Researcher: The site on this TusA family sulfurtransferase from Magnetococcales mixes nonpolar, polar and charged groups across helix and strand. How does a nanobody complement that chemistry well enough to displace water?

The target sequence is: MADAFLDITDAVCPMTFVRVKLQLECMSPGSRLTIRLNGGEPLENIPLSLQEEGLRIESLTADGACHRLVVIC

The starting nanobody is: QVQLQESGGGLVQAGGSLRLSCAASGGTSSIQIMAWFRQAPGKAREFAAGIIIWNGETDYEDSVKGRFTISRDNAKNTMYLQMNSLKPEDTAVYYCAAAEKYEAGRIYEEDLYDYWGKGTQVTVSS

Computed backbone of the complex, before any changes:
């Protein structure tokens, strides 16, 4: 399966980023990972950290009190 | 609800400079992009400059590159547009805009933006 969904709204730093990285390790290049994350620290850090590692951020949108981040592997 | 208020417009001679400000208030924590659009007399409103909140990257319409600089003061929720080397062709109403979503490649699209200011007039005389 190429595309995946990960909800990290029940996690806190540093487990939020650890869970994202573990999920990405299981995915094929070019696949989309959709991540549901809380505002605050996760929103401030996860998109930037993934971009700094060379991943492409495709979108970041509001999802009620949370956010949806789509990253290309 | 997000509210945007522009200031800093006015009349300036060609070659001069202006600095526009856009103060954002309300539920601003969900904003992912802020931008300036402009509408010259008799023309469609078009993208001039934008800034992506989550990574700080900026982009500019080709005709303003090197002359305009967009920036943001995170502490004050205020965006700025420094406009140098102004030309009569820059005469327009300048609008502050904000979007709750970031989508790669769409920062210049008017339809992406959810919130708009009332606009501030910039007039550049020769």
């Amino acid at each position: 399966m190429a595309d995946a969904f990960l909800d990290i709204t029940d996690a806190v730093c540093p487990m939020t980023f650890v869970r994202v990285k573990l999920q990405l390790e299981c995915m094929s290049p070019g696949s989309r990972l959709t991540i549901r994350l809380n505002g605050g620290e996760p929103l401030e850090n996860i998109p930037l950290s993934l971009q700094e590692e060379g991943l492409r951020i495709e979108s970041l949108t509001a999802d009620g009190a949370c956010h949806r981040l789509v990253v290309i592997c | 609800q997000v509210q945007l208020q522009e200031s800093g417009g006015g009349l300036v001679q060609a070659g001069g400079s202006l600095r526009l400000s856009c103060a954002a208030s309300g539920g601003t924590s969900s904003i992912q992009i802020m931008a300036w659009f402009r509408q010259a007399p008799g023309k469609a409103r078009e993208f001039a400059a934008g800034i992506i909140i989550w990574n700080g990257e900026t982009d500019y319409e080709d005709s303003v590159k090197g002359r305009f600089t967009i920036s943001r003061d995170n502490a004050k929720n205020t965006m700025y547009l420094q406009m140098n080397s102004l030309k009569p062709e820059d005469t327009a109403v300048y609008y502050c805009a904000a979007a709750e979503k970031y989508e790669a490649g769409r920062i210049y699209e008017e339809d992406l933006y959810d919130y708009w200011g009332k606009g501030t007039q910039v007039t550049v005389s020769s």

Modeller: All structures and outcomes here come from computation, not experiment. Numbering is sequential along each chain and follows no antibody scheme. Initially, the binder's CDR1 touches target Leu60, CDR2 lies where helix meets strand, and CDR3 makes backbone hydrogen bonds with target Glu58 and Leu60. Each mutant is compared with the working design, the best so far.

Researcher: Binder Gln32, in CDR1, rests against target Leu60. Does Gln32→His bring stronger binding than the starting design has?

Modeller: No, predicted binding weakens. Histidine keeps Leu60 and also reaches target Leu43, so the contacts don't explain the loss. Gln32 stays.

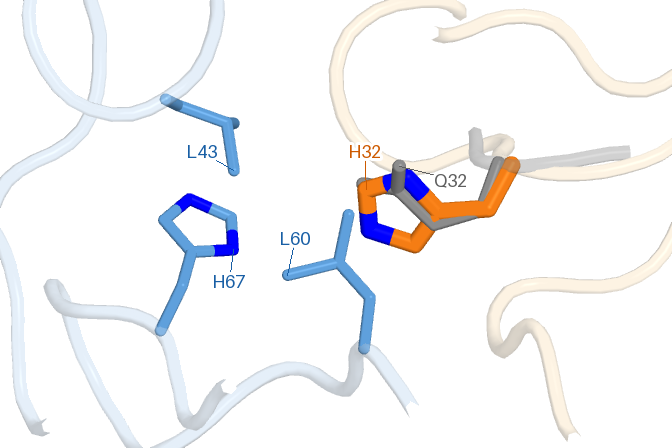
Gln32→His beside target Leu43, Leu60 and His67, with the old side chain gray, the new one orange and target residues blue. Dashes in these pictures mark polar contacts in a single prediction; the discussion ignores those that don't recur across predictions.

Researcher: In CDR3, Lys101 touches target Thr61, while Tyr102 lies against target Ile57 and Ser59 and pairs backbones with Leu60. Is binding better after Lys101→Tyr/Tyr102→Lys, or not?

Modeller: It's predicted to be far worse, and no reliable pose emerges. Moving the ring along the loop may disrupt its fit, but neither substitution can be blamed separately.

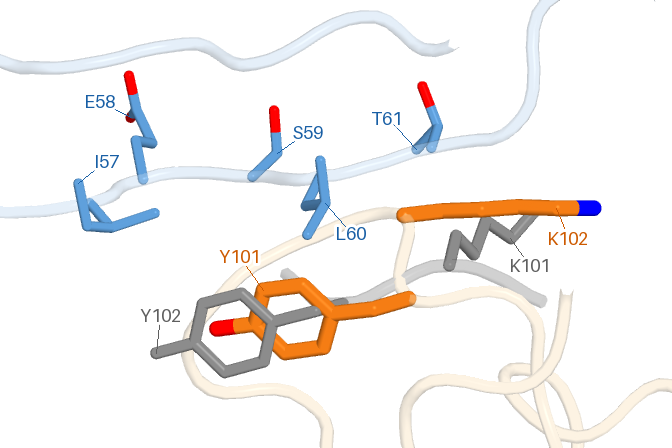
Lys101→Tyr/Tyr102→Lys laid onto the earlier pose, with target Ile57 through Thr61.

Researcher: Back at Gln32 and its contact with target Leu60, does Gln32→Ile make the binder stick better?

Modeller: No, modelled binding is worse. Isoleucine meets target Leu43 and Leu60. Elsewhere, binder Trp54 gains a hydrogen bond to target Gln51, and binder Tyr102 loses target Ser59. The branched side chain may shift how the loops sit.

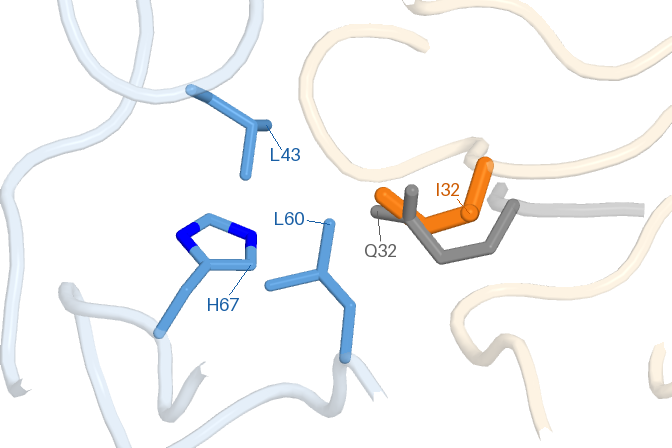
Gln32→Ile with target Leu43, Leu60 and His67.

Researcher: Ser29, in CDR1, has no stable contact with the target. Say Ser29→Gly goes in. Gain, loss, or no real change?

Modeller: No real change is predicted. Glycine only grazes target Leu43, which suggests a peripheral position. Ser29 stays.

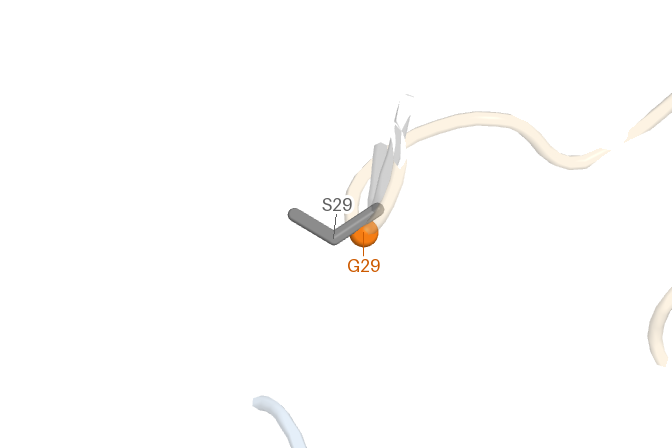
Ser29→Gly, with no target residue close enough to draw.

Researcher: Ile33, also in CDR1, likewise lacks a lasting target contact. Evaluate Ile33→Thr: better binder, worse, or equivalent?

Modeller: A better binder, by prediction. Threonine makes no lasting contact either, so the interface offers no direct explanation. A smaller, more polar side chain might help the loop settle. This mutant becomes the working design.

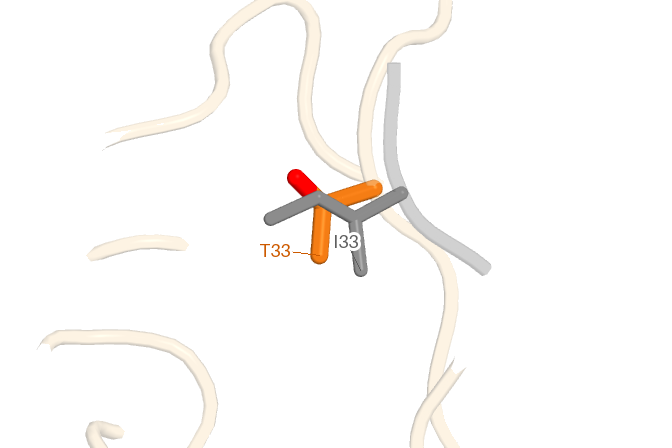
Ile33→Thr, with no target residue near enough to show.

Researcher: Ser30, in CDR1, just brushes target Ala62. Assume Ser30→Lys is introduced. Is binding predicted to drop?

Modeller: No, it's predicted to stay level. Lysine lies against Ala62 and hydrogen-bonds to the backbone of target Gly64. The cost of ordering and partly dehydrating a long, charged side chain may cancel that gain. Ser30 stays.

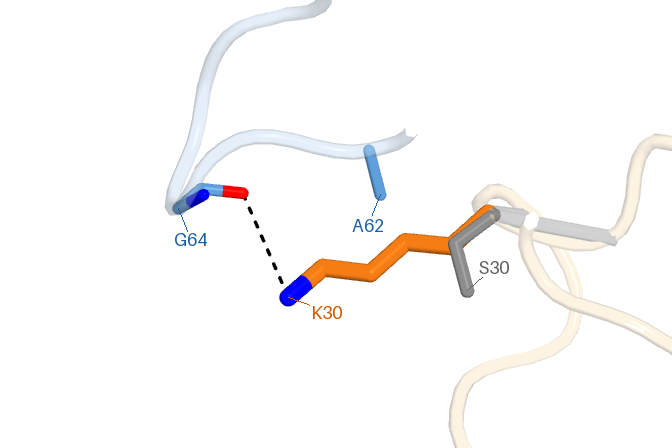
Ser30→Lys with target Ala62 and Gly64.

Researcher: Binder Glu57, in CDR2, grazes target Gln51. Binder Tyr102 now contacts target Ile57, Ser59 and Leu60. Does Glu57→His/Tyr102→Thr strengthen binding over the working design?

Modeller: No, computed binding weakens sharply, and the binder's placement becomes uncertain. Losing the large ring against the strand is a plausible cause, though the paired substitution prevents a firm assignment.

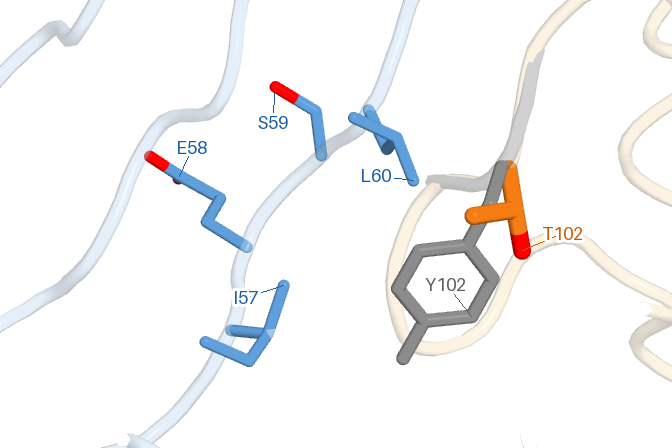
Tyr102→Thr laid onto the earlier pose, with target Ile57 through Leu60.

Researcher: Take Tyr102 alone, with those same three contacts and its backbone bond to target Leu60. Is binding better after Tyr102→His, or not?

Modeller: No, the prediction is much worse. Histidine retains the backbone bond and target Ser59, but loses the packing against Ile57 and Leu60. Its ring is probably too small and polar to cover those nonpolar residues.

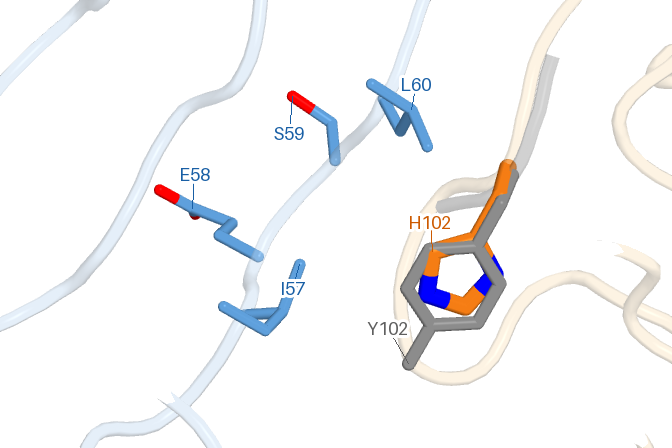
Tyr102→His with target Ile57, Glu58, Ser59 and Leu60.

Researcher: Tyr102→Phe removes just the hydroxyl from the ring lying along that strand. Does it make the binder stick better?

Modeller: No, predicted binding stays roughly where it is. Phenylalanine preserves the packing on target Ile57, Ser59 and Leu60, along with the backbone bond. The six-membered ring therefore seems to matter more than the hydroxyl. The working design keeps tyrosine.

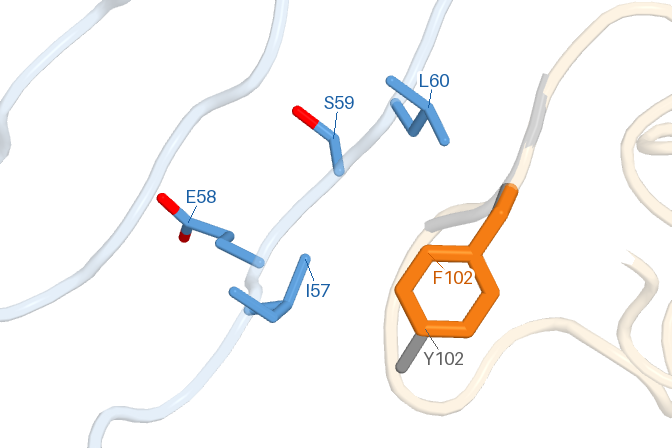
Tyr102→Phe with target Ile57, Glu58, Ser59 and Leu60.

Researcher: Trp54, in CDR2, spans the target's helical Pro47, Leu48 and Gln51 and its strand residues Ile57 and Leu60. Say we introduce Trp54→Met. Gain, loss, or no real change?

Modeller: A large predicted loss. Methionine holds only Ile57. Binder Asn55 gains a hydrogen bond to target Gln51, but binder Tyr102 loses its packing against target Leu60. A narrow, flexible chain apparently cannot bridge helix and strand as a broad ring does.

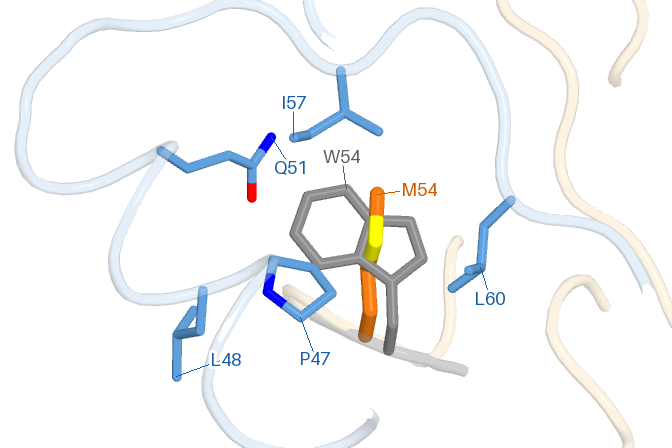
Trp54→Met with target Pro47, Leu48, Gln51, Ile57 and Leu60.

Researcher: Binder Ser30 skims target Ala62, and Asn55 in CDR2 lightly touches target Leu48 and Gln51. Evaluate Ser30→Arg/Asn55→Tyr: better, worse, or equivalent?

Modeller: A worse binder, as modelled. Arginine hydrogen-bonds to the backbone of target Gly64, and tyrosine settles against Leu48 and Gln51, yet binder Tyr102 loses its packing against target Leu60. Added bulk may disturb the central fit, although which substitution is responsible remains open.

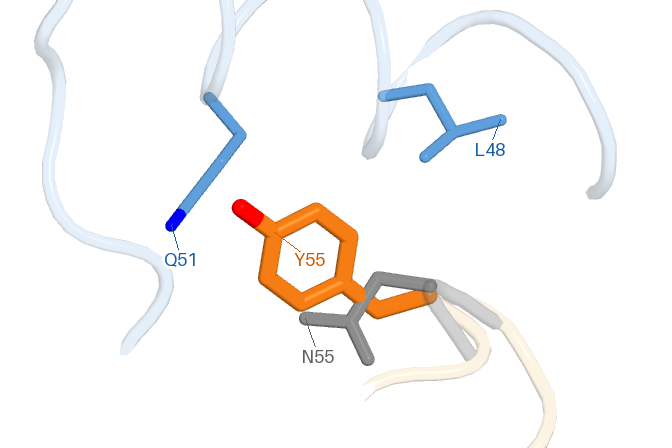
Asn55→Tyr with target Leu48 and Gln51.

Researcher: Ala104, in CDR3, sits against target Glu58, and their backbones share a hydrogen bond. Assume Ala104→Glu is introduced. Is binding predicted to drop?

Modeller: No, it's predicted to rise. Glutamate keeps both interactions and adds a salt bridge to target Arg56. Reaching that positive charge probably outweighs any repulsion from Glu58. Glu104 joins Thr33 in the working design.

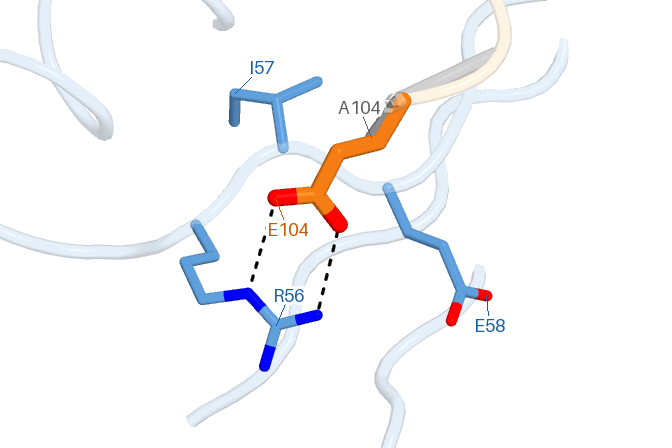
Ala104→Glu with target Arg56, Ile57 and Glu58.

Researcher: Binder Trp54 still bridges the target's helix and strand. Does Trp54→Leu bring stronger binding?

Modeller: No, predicted binding weakens greatly. Leucine touches target Pro47, Leu48 and Ile57 but misses Gln51 and Leu60. Binder Asn55 gains a hydrogen bond to Gln51, while binder Tyr102 loses its Leu60 packing and binder Glu104 comes close to the like charge of target Glu58. As with methionine, hydrophobicity without a flat ring seems insufficient.

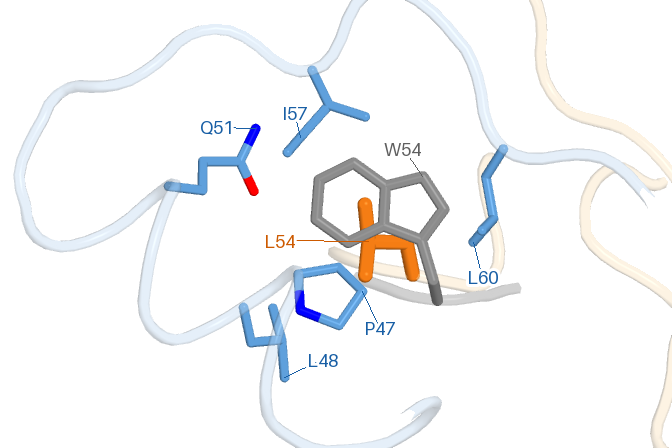
Trp54→Leu with target Pro47, Leu48, Gln51, Ile57 and Leu60.

Researcher: Alongside its other strand contacts, binder Tyr102 now hydrogen-bonds to the backbone of target Ile57. Is binding better after Tyr102→Gln, or not?

Modeller: It's computed to be far worse, with no dependable pose to inspect. Glutamine can form hydrogen bonds, but presumably cannot replace the ring's nonpolar surface.

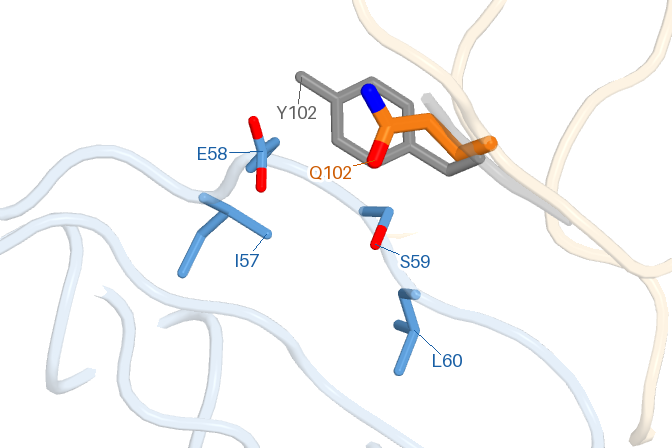
Tyr102→Gln laid onto the earlier pose, with target Ile57 through Leu60.

Researcher: Binder Gln32 touches target Leu60, and binder Trp54 covers target Pro47, Leu48, Gln51, Ile57 and Leu60. Does Gln32→His/Trp54→Phe make the binder stick better?

Modeller: Yes, it improves predicted binding. Phenylalanine keeps all of tryptophan's partners. Histidine contacts target Leu43, Leu60, Thr61 and His67, hydrogen-bonding to His67, and binder Asn55 gains a hydrogen bond to target Gln51.

Histidine alone is unfavorable in the starting design, so perhaps the smaller ring at 54 lets it sit differently. But phenylalanine never appears alone, and the background has changed too, so neither substitution earns separate credit. Both enter the working design.

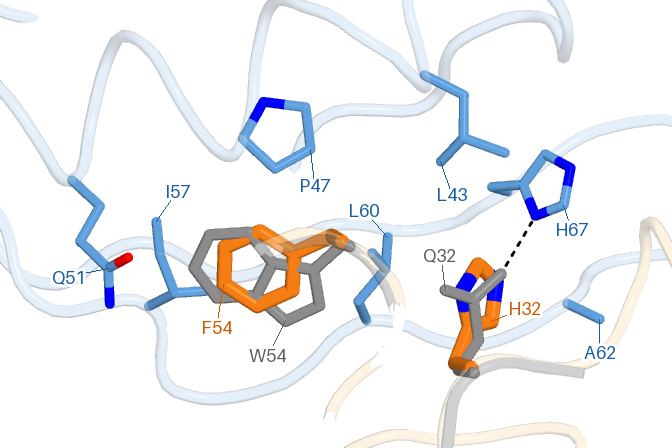
Gln32→His/Trp54→Phe with target Leu43, Pro47, Gln51, Ile57, Leu60, Ala62 and His67.

Researcher: Binder His32 now nestles among target Leu43, Leu60, Thr61 and His67. Say we make His32→Ser. Gain, loss, or no real change?

Modeller: A predicted loss. Serine only brushes Leu60, and the hydrogen bond to His67 disappears. It is probably too short to span this patch, which suggests histidine contributes in this setting. His32 stays.

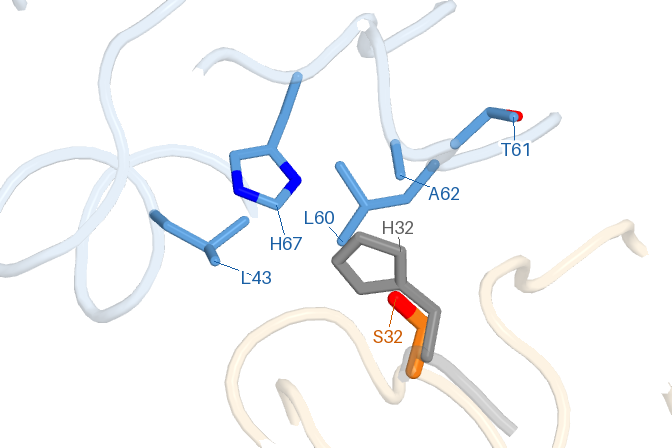
His32→Ser with target Leu43, Leu60, Thr61, Ala62 and His67.

Researcher: Binder Tyr102 lies along target Ile57, Ser59 and Leu60, while binder Glu104 engages target Arg56 and Glu58. Evaluate Tyr102→Asn/Glu104→Asp: better, worse, or equivalent?

Modeller: A far worse binder is predicted, without a trustworthy pose. Losing the ring would fit the other results at 102. The shorter acid might also reach Arg56 poorly, but this pair cannot establish that. Neither is kept.

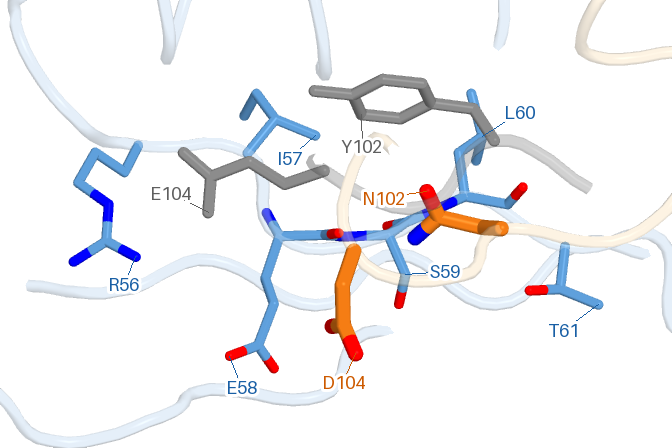
Tyr102→Asn/Glu104→Asp laid onto the earlier pose, with target Arg56 through Thr61.

Researcher: Which design comes out best overall?

Modeller: The one carrying Gln32→His/Ile33→Thr/Trp54→Phe/Ala104→Glu. Its predicted binding is far better than the starting design's, and its interface is modelled with confidence.

Its sequence is: QVQLQESGGGLVQAGGSLRLSCAASGGTSSIHTMAWFRQAPGKAREFAAGIIIFNGETDYEDSVKGRFTISRDNAKNTMYLQMNSLKPEDTAVYYCAAAEKYEEGRIYEEDLYDYWGKGTQVTVSS

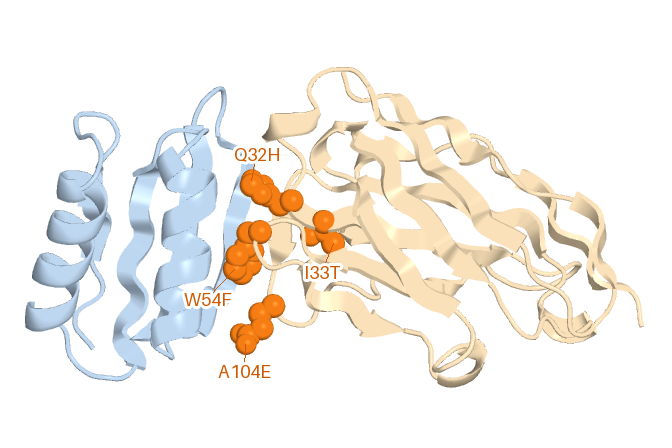
The whole final complex, with the target pale blue, the binder pale orange and side chains that differ from the start as orange spheres.

Researcher: What does this target want from a binder?

Modeller: The predictions favor two aromatic anchors. At binder position 54, tryptophan or phenylalanine bridges the target's helix and strand. At 102, tyrosine or phenylalanine covers target Ile57, Ser59 and Leu60. In the best design, the backbones of binder Glu100, Tyr102 and Glu104 also bond to those of target Ala62, Leu60 and Glu58, respectively.

Around those anchors, they favor glutamate at 104 to reach target Arg56, and histidine at 32, when accompanied by Phe54, to reach target His67. Threonine at 33 helps for reasons the contacts leave unclear. Binder Asn55 and Lys101 remain against target Gln51 and Thr61.

They disfavor methionine or leucine at 54, smaller polar side chains at 102, and isoleucine or serine at 32. Nor do they reward extra contacts for their own sake, as Lys30 shows. The favored additions are those that leave both rings seated.